User: What surface of this DUF427 domain-containing protein from Alcanivoracaceae does my nanobody cover?

Target: MKAIWQGHVLAASNHVIFMGGQHFFPPESVRRNFLVPSERRTRDDWRGEICYFHLQSEDRQITDAAWYYPAPVDDVAAISGYIAFGEGVVIGH

Starting nanobody: DVQLQASGGGSVQAGGSLRLSCVASQNTDSFFLLGWYRQVPGSQRERVALIVFDNPNYAGSVEGRFTISRDNAKNSIYLQMNNLKPEDSAVYYCRAMNSSNYWGQGTQVTVSS

Expert: It covers a patch of helices, strands and loops, where the target's prolines and aromatic rings lie among charged residues such as E28, R32 and E49. Numbering is sequential along each chain, with no antibody scheme. The structures and outcomes here are a model's predictions, plausible but untested.

User: The first candidate is T to V at position 28 in CDR1, where the threonine has no steady target contact. Would the binder hold on more firmly?

Expert: Yes, the model predicts so, and this becomes the baseline. Valine makes no steady contact either. Binder F32 gains target I83 and binder F53 loses L35, but the contacts don't explain the improvement.

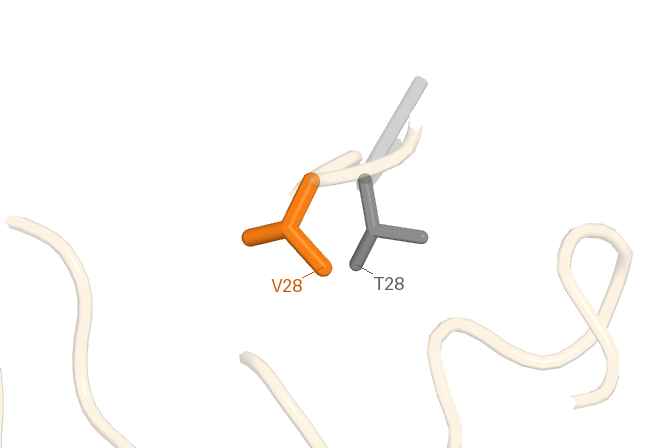
T to V at position 28, with no target residue near enough to draw; close-ups show old side chains gray, new ones orange and target residues blue. Here and below, any dashes link polar atoms that lie close in one sampled model; some don't hold up in repeat predictions, and the text doesn't count them.

User: In CDR2, L50 grazes target P70, while binder F53 rests against the target's R32, F53 and I83 and hydrogen-bonds to R32 through its backbone. Is L to F at position 50 with F to L at position 53 worth synthesizing?

Expert: No, predicted binding is far worse, so the baseline stays. The model cannot place this binder reliably, and either mutation could be responsible.

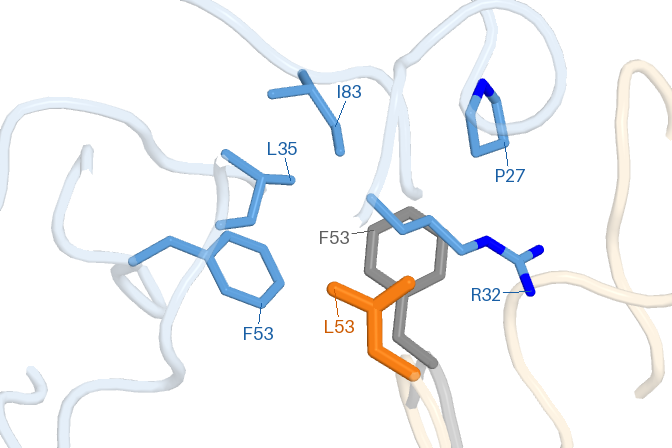
F to L at position 53, near target R32, F53 and I83.

User: Binder N55 touches target P37, and R95 in CDR3 hydrogen-bonds to S80 and the P70 backbone. Would N to D at position 55 with R to Y at position 95 beat the baseline?

Expert: Probably not; it is expected to fall far short, with no dependable binding geometry. Tyrosine may be unable to replace arginine's hydrogen bonds, though the added negative charge could also matter.

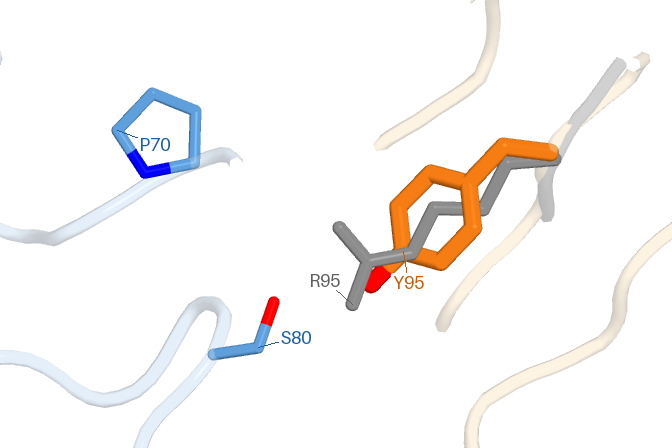
R to Y at position 95, laid onto the baseline pose beside target P70 and S80.

User: Would F to A at position 53 alone, removing the ring beside target R32, F53 and I83, give a firmer hold?

Expert: No, a much weaker one is predicted. Alanine still touches target R32 and F53 but loses I83 and the backbone hydrogen bond. Binder F31 and F32 pick up contacts with R32, apparently without making up for the ring.

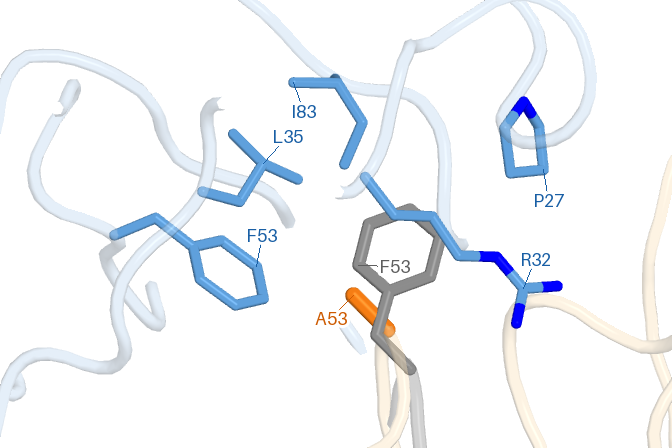
F to A at position 53, near target R32, F53 and I83.

User: Is N to T at position 55 with N to G at position 98 worth making? The first asparagine touches target P37; the second skims P27 and E28.

Expert: Likely yes; predicted binding improves, and both enter the baseline. Threonine still meets P37 and glycine still skims P27 and E28, so the contacts reveal neither the reason nor which mutation helps.

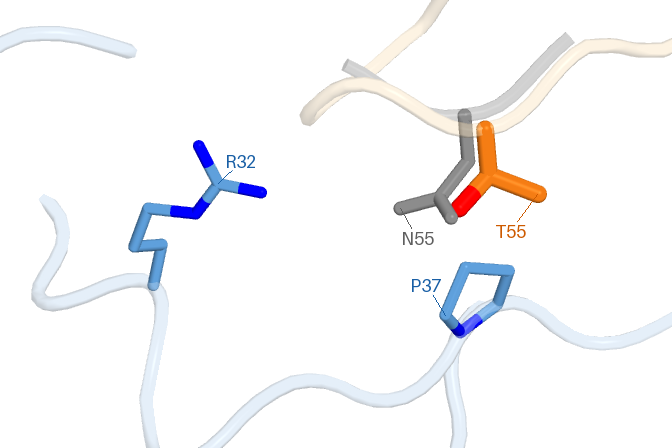
N to T at position 55, near target R32 and P37.

User: Binder M97 lies against target P27, S80, G81 and Y82, while G98 brushes P27 and E28. Would M to L at position 97 with G to N at position 98 beat the baseline?

Expert: Most likely yes, and both are carried forward. Leucine only grazes S80 and G81, but the restored asparagine contacts E28. Binder S99 gains a backbone hydrogen bond to E28, and F32 reaches target F53 and Y68, although V52 loses target F53. The pair may seat the neighboring residues better.

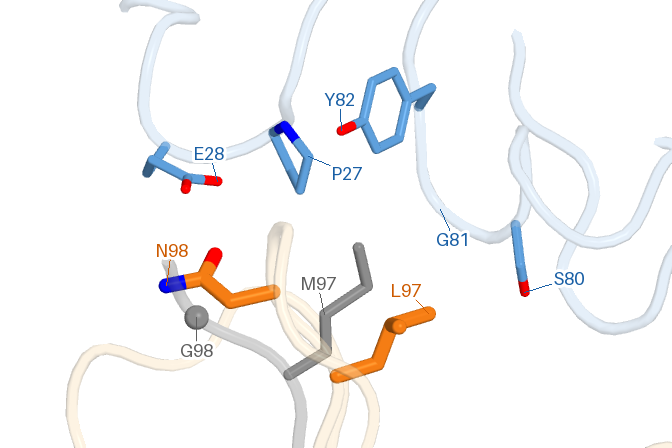
M to L at position 97 and G to N at position 98, near target P27, E28, S80, G81 and Y82.

User: Would F to L at position 53 with R to P at position 95 grip more firmly? These replace the ring by target R32, F53 and I83, and the arginine bonded to P70 and S80.

Expert: No, far less firmly in the model. Leucine touches target R32, L35, P37 and F53 but loses I83 and the backbone bond. Proline, lacking hydrogen-bond donors, makes no lasting contact. Either loss could contribute.

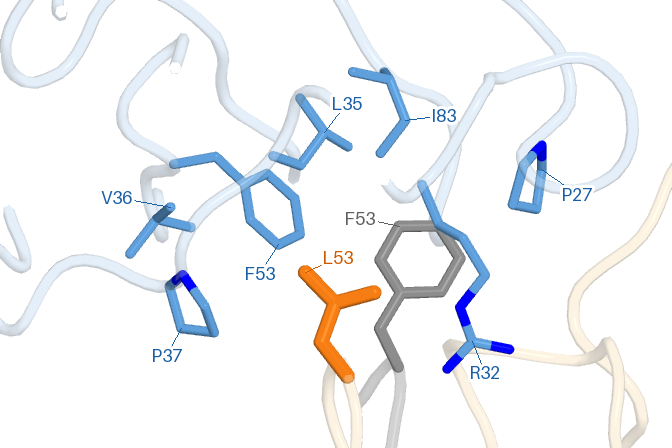
F to L at position 53, near target R32, L35, P37, F53 and I83.

User: Binder L33 brushes target Y68 and P70, and L50 brushes P70. Is L to E at position 33 with L to I at position 50 worth synthesizing?

Expert: No, it probably binds far worse. Glutamate hydrogen-bonds to Y68 and isoleucine grazes it, but binder Y37 loses its bond to the P70 backbone, and F32 loses target F53 and I83. A charge may be costly amid these nonpolar groups, though neither mutation is isolated.

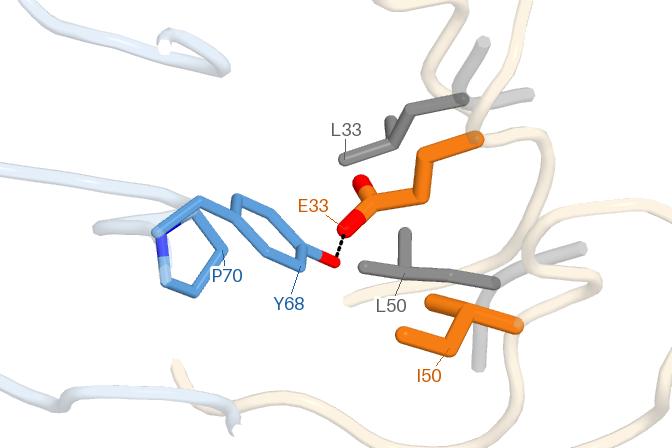
L to E at position 33 and L to I at position 50, near target Y68 and P70.

User: Binder L97 only grazes target S80 and G81. Would L to S at position 97 outdo the baseline?

Expert: Probably not; the prediction is far worse. Serine makes no steady contact, and binder F32 loses target F53 and Y68. Leucine's nonpolar bulk may support the surrounding interface despite its light contact.

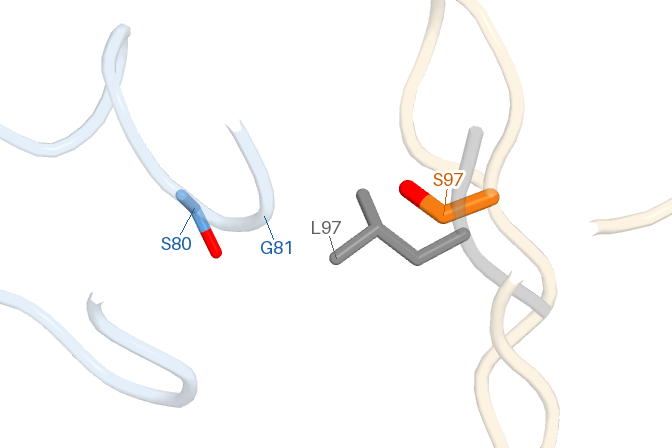
L to S at position 97, near target S80 and G81.

User: Binder N98 touches target E28, while S99 hydrogen-bonds to E28 through side chain and backbone and touches Y82. Would N to K at position 98 with S to I at position 99 hold more firmly?

Expert: No, the expected hold is much weaker. Lysine only skims P27 and E28, forming no salt bridge. Isoleucine touches E28 without serine's hydrogen bonds, which may account for part of the drop.

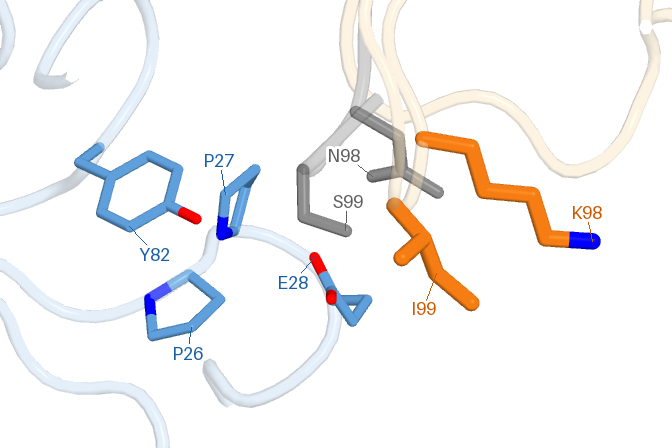
N to K at position 98 and S to I at position 99, near target P27, E28 and Y82.

User: Is F to D at position 53 worth making, given that the ring sits against target R32, F53 and I83?

Expert: No, computed binding is far worse, with no reliable placement. Aspartate could in principle pair with R32, but presumably suits the nonpolar neighbors poorly.

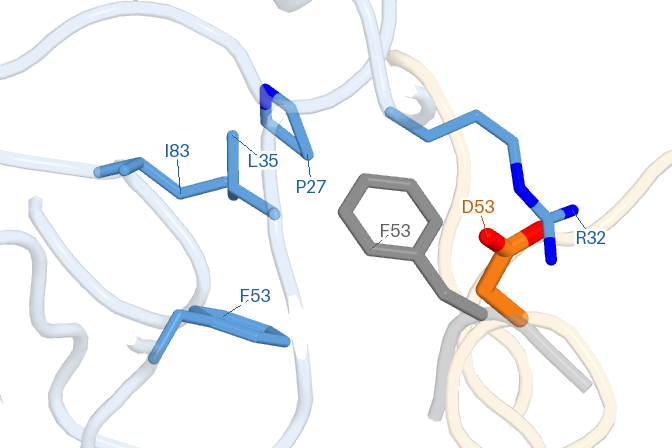
F to D at position 53, laid onto the baseline pose near target R32, F53 and I83.

User: Binder V52 touches target Y68, and S99 bonds to E28. Would V to D at position 52 with S to G at position 99 beat the baseline?

Expert: Probably not; it is predicted to fall far short, and its position is uncertain. Putting a charge against Y68 or losing serine's hydroxyl could each hurt.

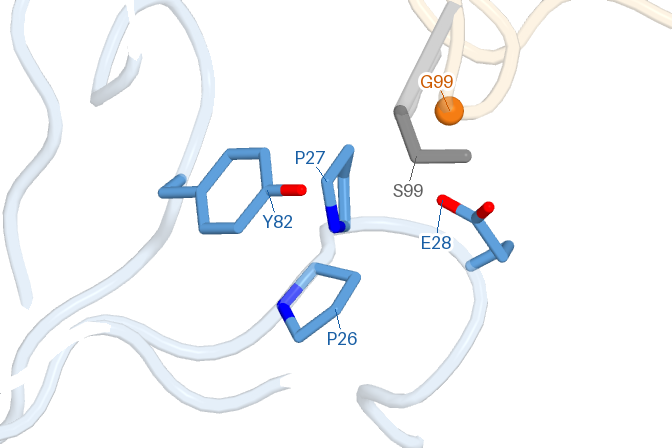
S to G at position 99, laid onto the baseline pose near target E28 and Y82.

User: Would F to V at position 53, still nonpolar beside target R32, F53 and I83, hold more firmly?

Expert: No, far less firmly by prediction, and no convincing complex emerges. Nonpolar character alone seems insufficient; the ring's size and flat shape probably matter.

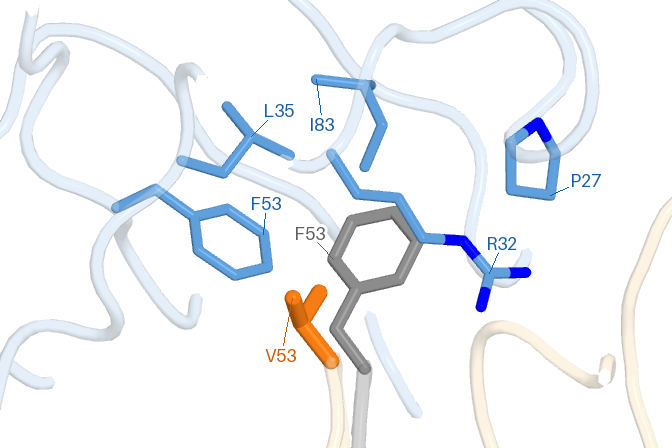
F to V at position 53, near target R32, F53 and I83.

User: Is S to P at position 99 worth synthesizing? It replaces the serine that bonds to target E28 and touches Y82.

Expert: No, it probably binds much worse. Proline touches E28 but has neither a hydroxyl nor a backbone NH to donate, a likely cause. Binder N98 also loses E28.

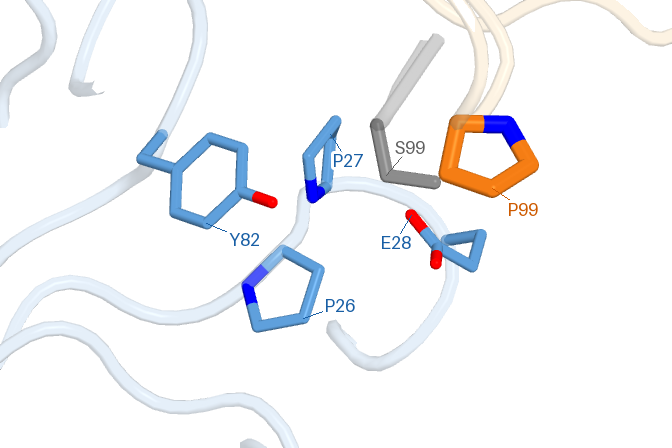
S to P at position 99, near target E28 and Y82.

User: With binder L50 skimming target P70 and S99 bonded to E28, would L to P at position 50 plus S to R at position 99 beat the baseline?

Expert: Probably not; it trails far behind in the model. Arginine forms a salt bridge with E28 and touches H15, but proline has no steady contact, and binder Y37 loses P70 and A71. Proline may distort its strand, so arginine's own effect is unclear.

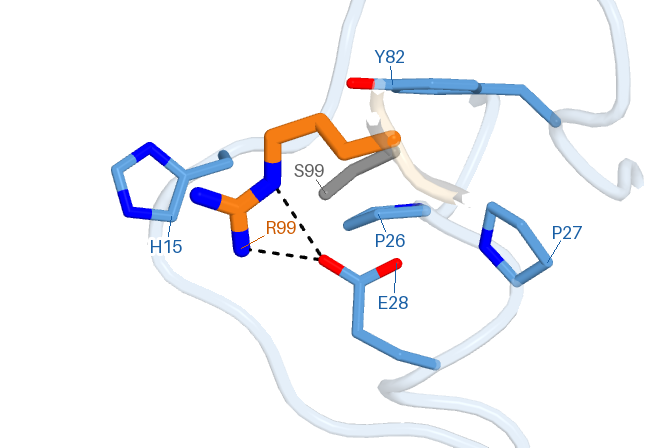
S to R at position 99, near target H15, E28 and Y82.

User: Would F to Q at position 53 with R to L at position 95 hold more firmly? The old residues meet target R32, F53 and I83, and P70 and S80, respectively.

Expert: No, predicted binding is far weaker, without a trustworthy placement. Losing both the ring and arginine's hydrogen-bond donors plausibly weakens separate parts of the interface.

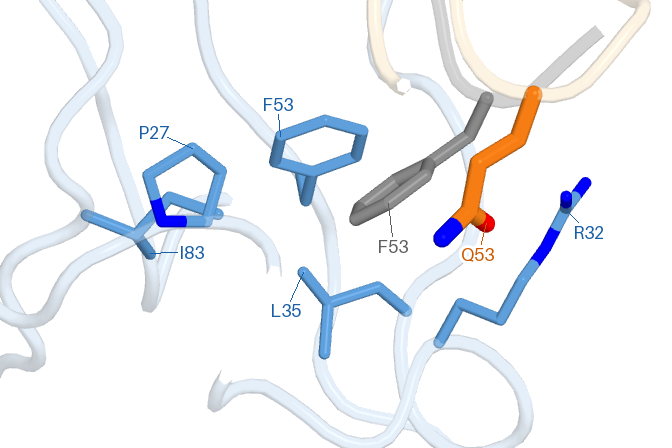
F to Q at position 53, laid onto the baseline pose near target R32, F53 and I83.

User: Which design comes out best?

Expert: The one with T to V at position 28, N to T at position 55 and M to L at position 97. Its interface is confidently modelled, and its predicted binding is far better than at the start.

Final nanobody: DVQLQASGGGSVQAGGSLRLSCVASQNVDSFFLLGWYRQVPGSQRERVALIVFDTPNYAGSVEGRFTISRDNAKNSIYLQMNNLKPEDSAVYYCRALNSSNYWGQGTQVTVSS

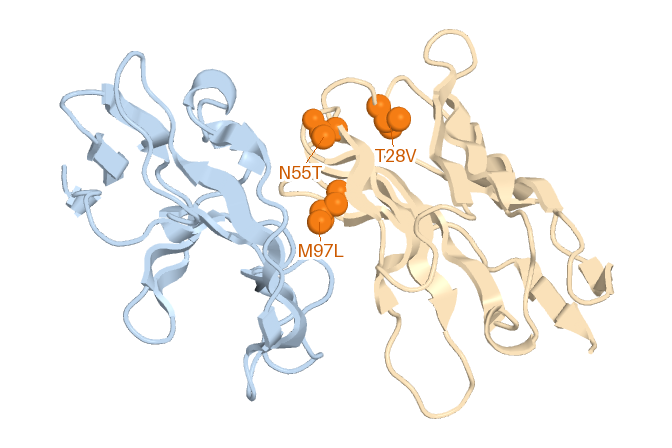
The final complex, target pale blue and binder pale orange, with side chains that differ from the start as orange spheres.

User: What does this target want from a binder?

Expert: The predictions favor phenylalanine at binder position 53, against target R32, F53 and I83, with binder F32 covering the adjoining nonpolar surface. They favor serine at 99, donating hydrogen bonds to E28, and nonpolar bulk at 97. Arginine at 95, bonded to P70 and S80, also looks valuable, though it never changes alone.

The modelled interface also uses binder Y37 against P70, V52 and N57 against Y68, and salt bridges from binder R47 to target E49 and binder D54 to target R32. The predictions argue against smaller or charged residues at 53, serine at 97 and proline at 99, and more tentatively against acidic residues near target Y68.